# Side-chain replacements in a nanobody against an Enterococcus DUF465 protein

A single lysine stood out on the helical surface of the DUF465 domain-containing protein from Enterococcus, a positive charge set beside hydrophobic side chains and near a glutamate. The binder facing this mixed surface was a 118-residue nanobody.

Target sequence: MTTEFEVKMKQLHDKYGNLTLEERKAMRECLRKRYPLTFRRTESLKHDIVRLEAKRTQLELDGKHETDLSEVEKKVLEKKEAFLKLLVEVKKKEERR

Starting nanobody: QVQLVESGGGLVQPGGSLRLSCVASGFTSDNYSTNWFRQAPGKEREFVAGVFSSVDYTYYADSVKGRFTVSRDDAKNTVYLQMNSLKPEDTGVYYCKRRDFDRGLVLWGQGTQVTVSS

Folding the sequences together gives this model.
Amino acid sequence: MTTEFEVKMKQLHDKYGNLTLEERKAMRECLRKRYPLTFRRTESLKHDIVRLEAKRTQLELDGKHETDLSEVEKKVLEKKEAFLKLLVEVKKKEERR
Amino acid sequence: QVQLVESGGGLVQPGGSLRLSCVASGFTSDNYSTNWFRQAPGKEREFVAGVFSSVDYTYYADSVKGRFTVSRDDAKNTVYLQMNSLKPEDTGVYYCKRRDFDRGLVLWGQGTQVTVSS
Repeated sequence: MTTEFEVKMKQLHDKYGNLTLEERKAMRECLRKRYPLTFRRTESLKHDIVRLEAKRTQLELDGKHETDLSEVEKKVLEKKEAFLKLLVEVKKKEERR
Repeated sequence: QVQLVESGGGLVQPGGSLRLSCVASGFTSDNYSTNWFRQAPGKEREFVAGVFSSVDYTYYADSVKGRFTVSRDDAKNTVYLQMNSLKPEDTGVYYCKRRDFDRGLVLWGQGTQVTVSS
């Protein structure tokens, strides 16, 4: 069974998710050292994504809150897309150096 | 055949440590979430900790923050839950759940018993 949330998550991964684990670690260190305002924002987005995903997972397990589940899923997607866009922007800046 | 298997549970004294493993077989993906849940007798399952691979970030219930750590070994398709400073209230059956967003699969493991008793 494939939900609308799962389809949209796959679409984001296909569009933006091209960094290896090691590249993601290096990107985080680059952000911390060279792009401190972007670093603060990406860490805030990570915190939000983690918190919302925990809430989404509990709502899904409970099976009682379809409207709440849909709202949280939308927020996860929005926050994840914002996060990925920021990483792509930094990657482009670094490739020009 | 696609499956998810937990291991590493056992009996420990308060203050002890255990490391749980959640092994996924039959698929590979770097777009997934793996979450640990636990269930004490007579209670509903509750979220413990998880990882969201696409943002490479882990997250924890308040009751376990600072004591439990989630980590990954993608070569073995395994997610770990390192449990330190265990307390009697951590007792229960621990389950892992994995959602593979690329394939649309959701799997639960069979559970592994963790008992913390003096």

None of these nanobodies was made or assayed, so all structures and binding effects are predictions. Residues are numbered sequentially along each chain, without an antibody numbering scheme. Each mutant was built from and compared with the parent sequence, meaning the best design up to that point.

## S54L

The nanobody's Ser54, in CDR2, formed a hydrogen bond with that lysine, the target's Lys80. With leucine in its place, the mutant was predicted to bind far worse. No reliable pose emerged. Leucine cannot hydrogen-bond through its side chain, which may explain the loss.

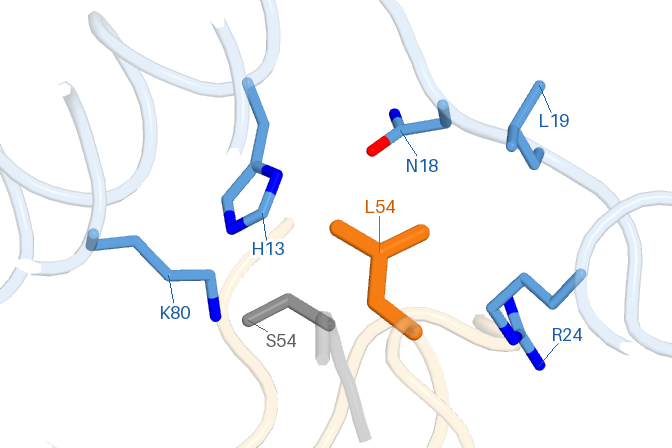
S54L, with the old side chain in gray, the new one in orange, and target residues including His13, Arg24 and Lys80 in blue. Each close-up shows one of several predicted models, with close polar atoms joined by dashes; the description keeps to bonds found in a majority of the models.

## S54Y

Tyrosine was next to replace the serine bonded to the target's Lys80. The modelled interface deteriorated, and the nanobody could not be placed with confidence. Tyrosine kept a hydroxyl, but probably held it too far from the backbone to stand in for serine.

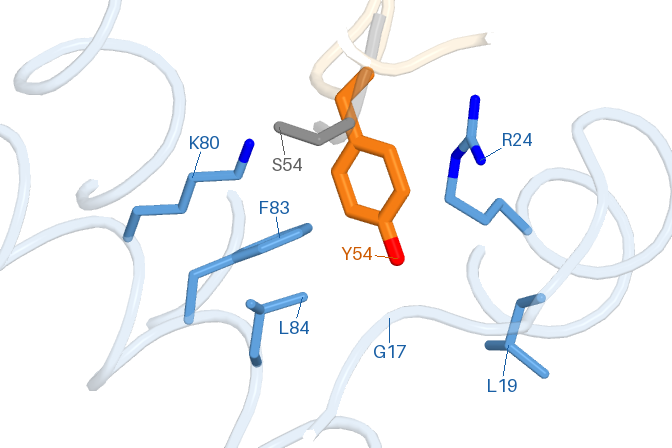
S54Y with the target's Arg24, Lys80, Phe83 and Leu84.

## F101R

Phe101, in CDR3, rested against the target's Phe5, Glu6 and Met9. Exchanging it for arginine made predicted binding far worse and left the pose uncertain. Although arginine might have paired with Glu6, a flexible, charged chain was presumably a poor substitute for a ring on this partly hydrophobic patch.

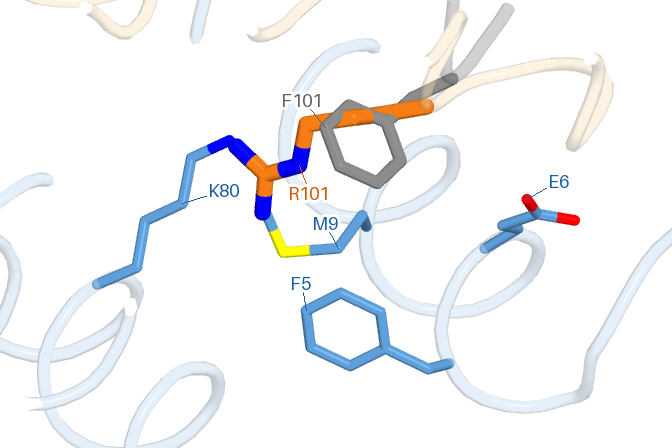
F101R laid onto the parent's pose, with the target's Phe5, Glu6 and Met9.

## D56S

Asp56, in CDR2, lay against the target's Leu21 and was changed to serine. The modelled interface deteriorated sharply, with no dependable pose. The leucine contact hardly explained this, but the negative charge may have mattered near the target's Arg24 and Lys25.

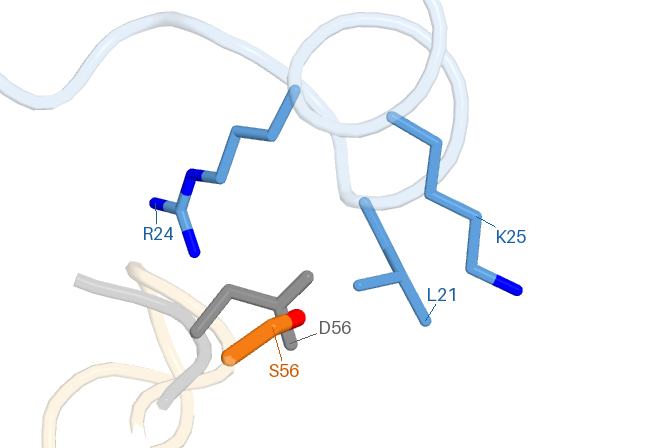
D56S laid onto the parent's pose, with the target's Leu21, Arg24 and Lys25.

## Y59W

Tyr59, in CDR2, covered the target's Val50, Glu53 and Ala54. The tryptophan mutant was predicted to bind worse. Its placement was uncertain, and the larger ring may have been hard to accommodate against the helix.

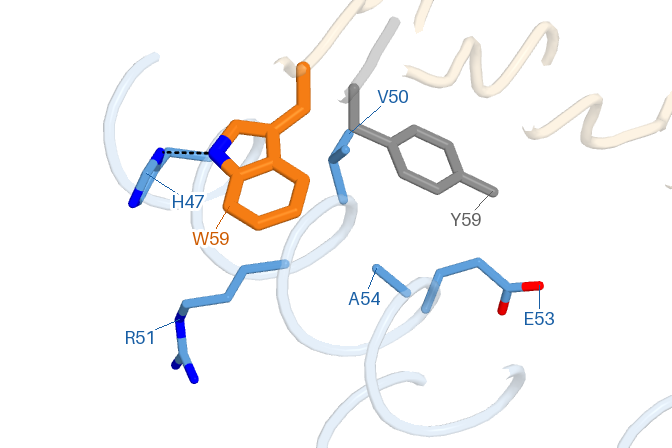
Y59W with the target's Val50, Arg51, Glu53 and Ala54.

## S54H

Histidine offered another polar group in place of Ser54, the partner of the target's Lys80. Predicted binding was far worse, again without a trustworthy pose. All the larger residues tried here failed, suggesting a need for a short polar side chain, though the damage did not simply follow size.

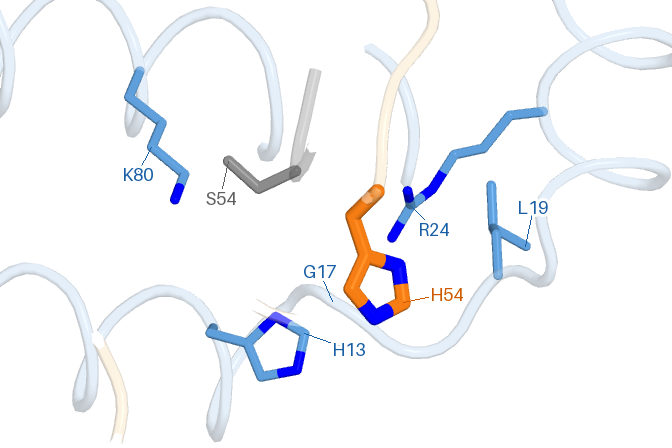
S54H laid onto the parent's pose, with the target's His13, Arg24 and Lys80.

## Y59D

Aspartate replaced the Tyr59 ring that lay over the target's Val50, Glu53 and Ala54. The mutant was predicted to bind about as well as the parent sequence, which was retained. Asp59 still touched Val50 and formed a salt bridge with the target's Arg51, while the nanobody's Ser33 gained a hydrogen bond to Glu53. These polar contacts perhaps offset the lost ring.

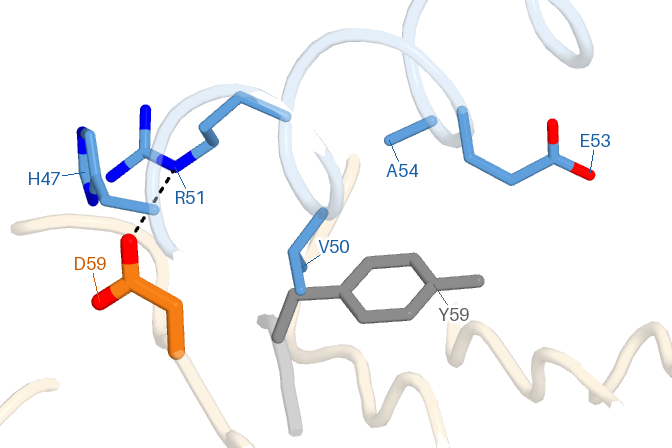
Y59D with the target's Val50, Arg51, Glu53 and Ala54.

## Y57G

Tyr57, in CDR2, leaned on the target's Lys46 and Val50. When glycine took its place, the modelled interface improved, and Y57G became the parent sequence. Gly57 only grazed those residues, and the nanobody's Ser53 lost a backbone hydrogen bond to the target's Arg24. The contacts did not explain the gain; less bulk or a more flexible backbone may have helped the loop settle.

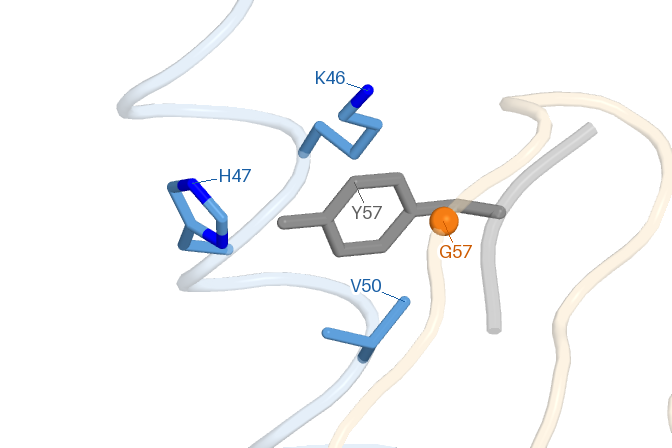
Y57G with the target's Lys46, His47 and Val50.

## F101L

Leucine was substituted for Phe101, which contacted the target's Phe5, Glu6 and Met9. This mutant was predicted to bind far worse. The pose shifted, Leu101 merely brushed Met9, and the nanobody's Asn31 lost its contacts with the target's His13 and Lys80. Hydrophobicity alone was apparently not enough.

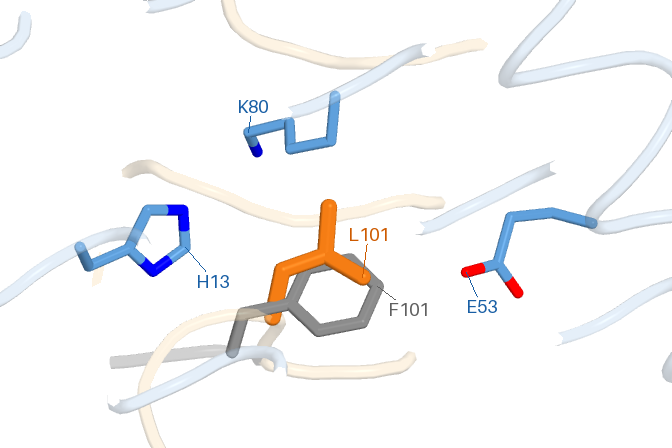
F101L with the old nanobody laid onto the new pose, showing the target's His13, Glu53 and Lys80.

## Y59W with Gly57 in place

In the current parent sequence, Tyr59 touched the target's Val50 and Ala54, and tryptophan was tried again. The modelled interface deteriorated. Trp59 reached the same residues, so its extra bulk seemed to bring no new partner.

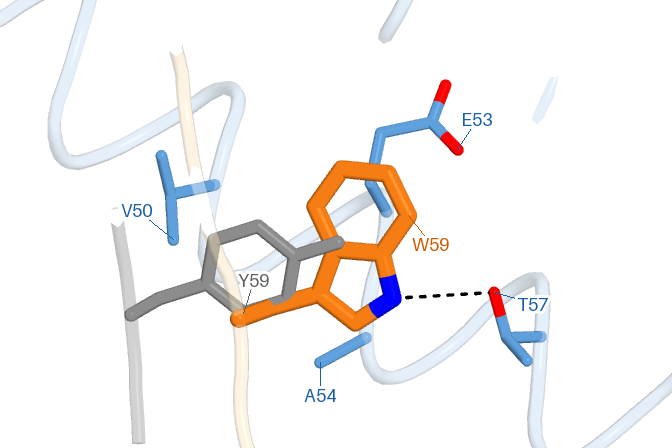
Y59W with the target's Val50, Glu53, Ala54 and Thr57.

## Y59K

Lysine then replaced Tyr59 over the target's Val50 and Ala54. Predicted binding became far worse, and no convincing pose was found. Since aspartate had been tolerated, repulsion from the target's Arg51 was a plausible cause.

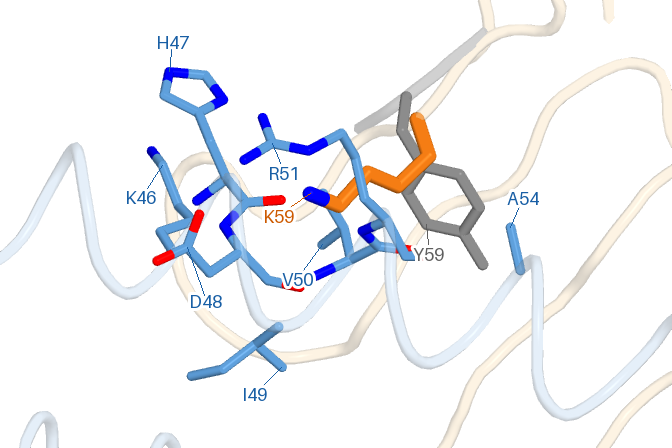
Y59K laid onto the parent's pose, with the target's Lys46, Val50, Arg51 and Ala54.

## N35F

Asn35, in CDR1, made only glancing contact with the target's Thr57. With phenylalanine there, the nanobody was predicted to bind worse. The ring did settle against Thr57, but Asn31 lost its hydrogen bond to the target's Lys80 and Phe101 left the target's Phe5. Filling one gap seemingly disturbed the fit elsewhere.

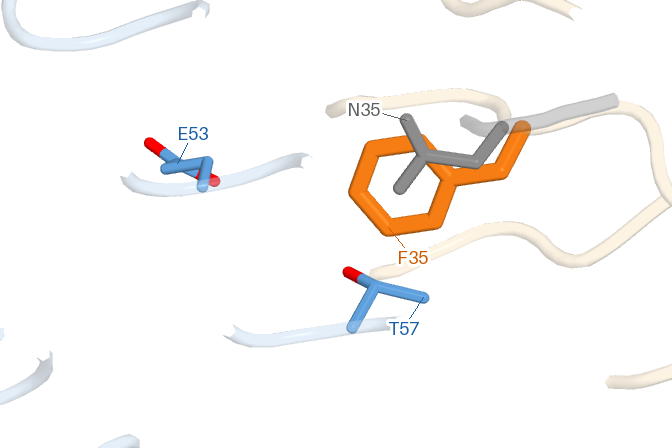
N35F with the target's Glu53 and Thr57.

## F52D

Phe52, in CDR2, sat against the target's Met9 and Ile49 and was replaced by aspartate. The modelled interface improved greatly, making Y57G/F52D the parent sequence. Asp52 touched the target's Glu53, despite their like charges. Elsewhere, the nanobody's Val55 gained contact with Lys80, Asn35 with Ala54, and Asp56 formed a salt bridge with Arg24. Removing the ring may have let CDR2 seat better, with nearby Lys80 tempering the repulsion.

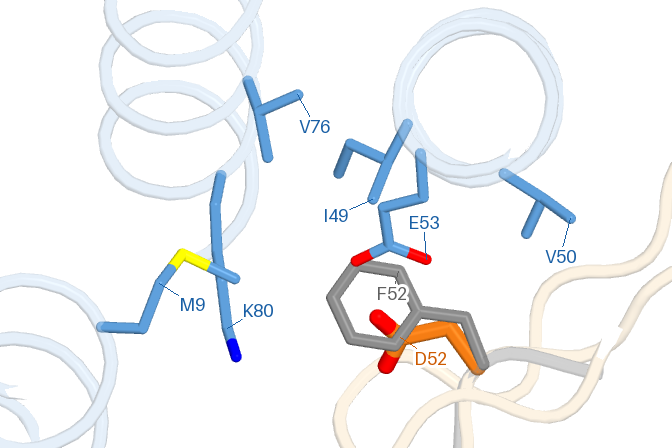
F52D with the target's Met9, Ile49, Glu53 and Lys80.

## D52E

Asp52, lying against the target's Glu53, was lengthened to glutamate. The mutant was predicted to bind worse. Glu52 formed a salt bridge with the target's Lys80 but remained close to Glu53. With the charge unchanged, the result suggested that a short side chain mattered here.

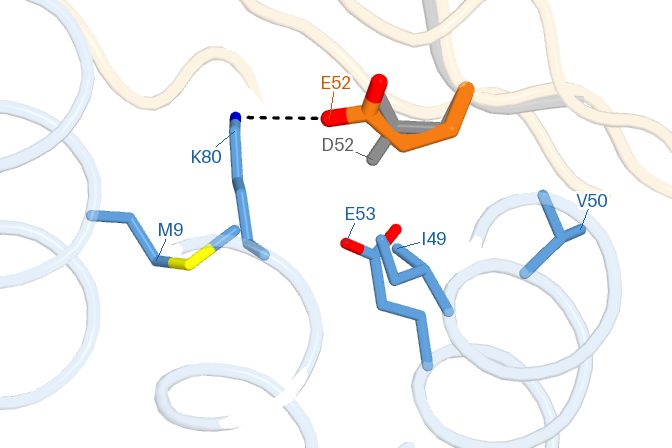
D52E with the target's Ile49, Glu53 and Lys80.

## R99K

Arg99, in CDR3, formed salt bridges with the target's Glu6 and Glu60 while lying near its Arg56. Lysine left the modelled interface essentially unchanged and was not adopted. Lys99 kept the bridge to Glu6 but not to Glu60, so a positive charge facing Glu6 may have been sufficient.

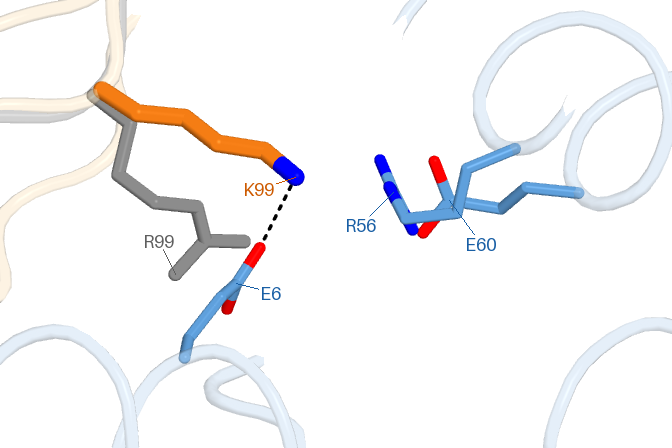
R99K with the old nanobody laid onto the new pose, showing the target's Glu6, Arg56 and Glu60.

## F101I

Isoleucine took the place of Phe101 against the target's Phe5, Glu6 and Met9. The modelled interface deteriorated. Ile101 touched Met9 and His13, while CDR1 swung its contacts from the target's His13 toward Arg24. Together with arginine and leucine, this pointed to a preference for a flat aromatic ring.

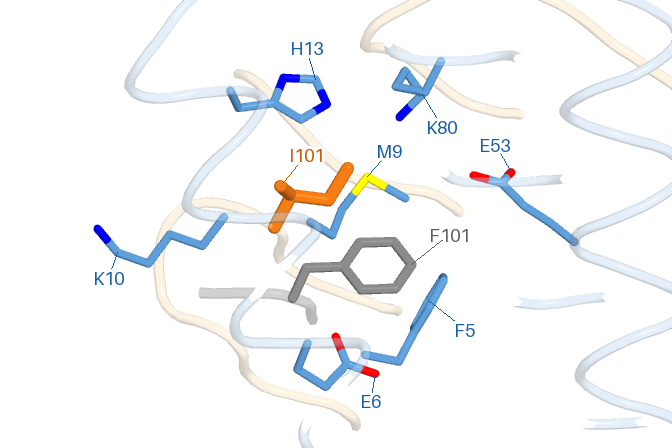
F101I with the target's Phe5, Glu6, Met9 and His13.

## Y59H

Tyr59, now against the target's His47, Val50 and Arg51, was changed to histidine. Predicted binding stayed about level, and the parent sequence was kept. His59 retained Val50 and Arg51, and the nanobody's Ser33 gained a hydrogen bond to Glu53. As with aspartate, a smaller residue seemed adequate.

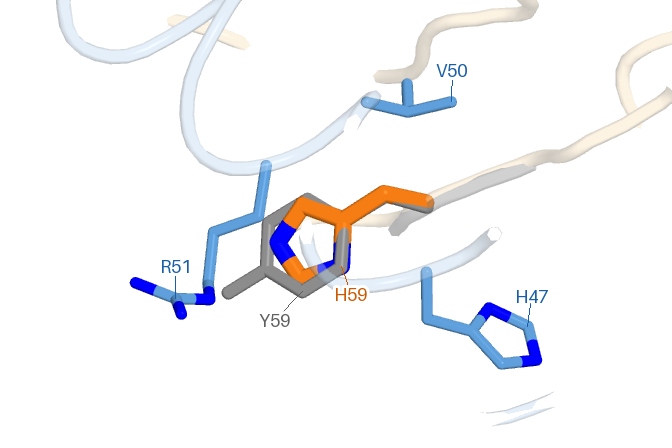
Y59H with the target's His47, Val50 and Arg51.

## N31S

Asn31, in CDR1, touched the target's His13 and hydrogen-bonded to its Lys80. The serine mutant was predicted to bind better, and Y57G/F52D/N31S became the parent sequence. Ser31 made only light contact with His13 and Arg24. Its neighbor Asp30, however, exchanged a hydrogen bond to His13 for packing and hydrogen bonds at the target's Leu21 and Arg24. The smaller residue probably allowed this rearrangement, although similar Asp30 contacts had not rescued F101I.

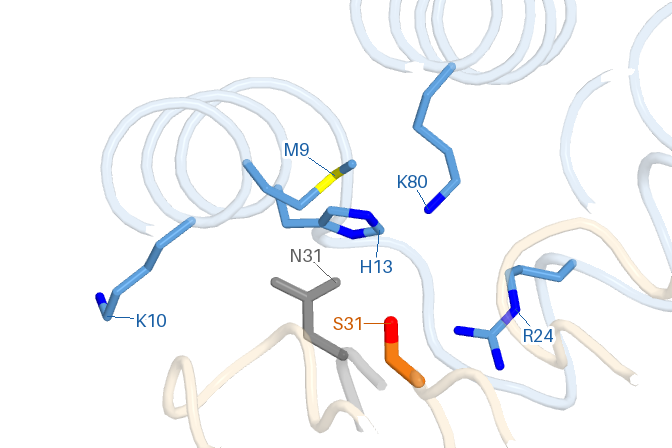
N31S with the target's His13, Arg24 and Lys80.

## V55I

Val55, in CDR2, nestled among the target's Lys46, Ile49, Lys80 and Phe83. Enlarging it to isoleucine made the modelled interface deteriorate. Ile55 kept these partners except Lys80, and the nanobody's Lys97 and Trp108 lost contacts with the target's Thr57. The extra carbon may have nudged the nanobody out of a snug fit.

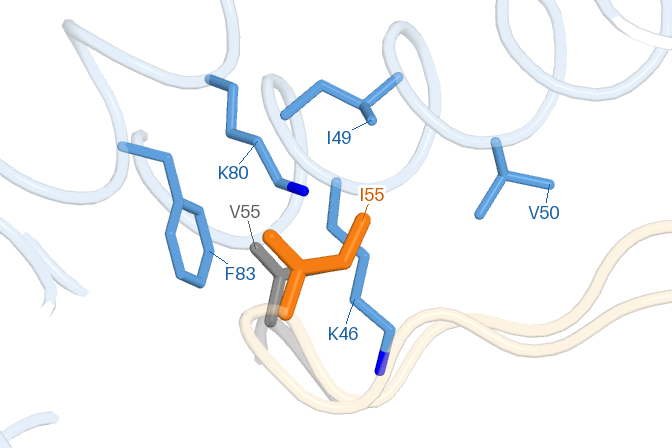
V55I with the target's Lys46, Ile49, Lys80 and Phe83.

## What the predictions favored

The best design carried N31S/F52D/Y57G. It had a confidently modelled interface and was predicted to bind far better than the starting nanobody.

Final nanobody: QVQLVESGGGLVQPGGSLRLSCVASGFTSDSYSTNWFRQAPGKEREFVAGVDSSVDGTYYADSVKGRFTVSRDDAKNTVYLQMNSLKPEDTGVYYCKRRDFDRGLVLWGQGTQVTVSS

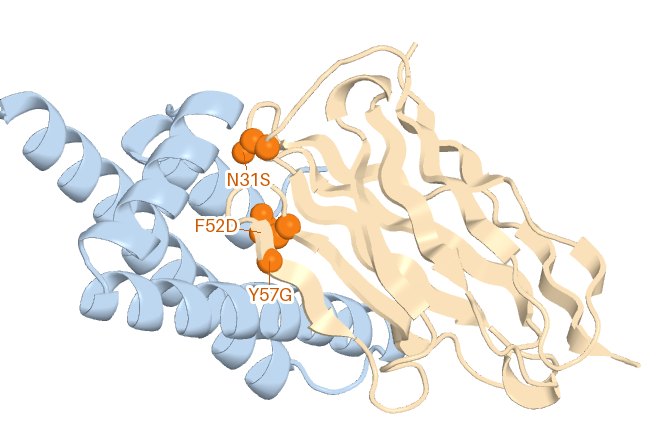
The final complex, with the target in pale blue, the nanobody in pale orange, and the side chains that differ from the start as orange spheres.

Around the target's Lys80, the predictions favored compact CDR2 residues: serine at 54 for a hydrogen bond, valine at 55 against Ile49 and Phe83, and aspartate at 52, which formed a salt bridge with Lys80 in the final model. They also favored glycine at 57 and serine at 31. All the retained replacements made a side chain smaller.

Phenylalanine was preferred at 101, beside the target's Met9 and His13. Charges were best matched locally, with aspartate at 56, finally paired with the target's Arg28, and arginine or lysine at 99 facing Glu6. Position 59 accepted tyrosine, histidine or aspartate near Val50 and Arg51. Other contacts were never varied, so their importance remained untested: Asp30 with the target's Arg24, Lys97 with Glu60, and the framework's Phe37, Phe47 and Trp108 along the helix from Ala54 to Leu61.

The predictions argued against added bulk at 35, 52, 54, 55 and 59, a positive charge at 59, and the loss of either the charge at 56 or the ring at 101.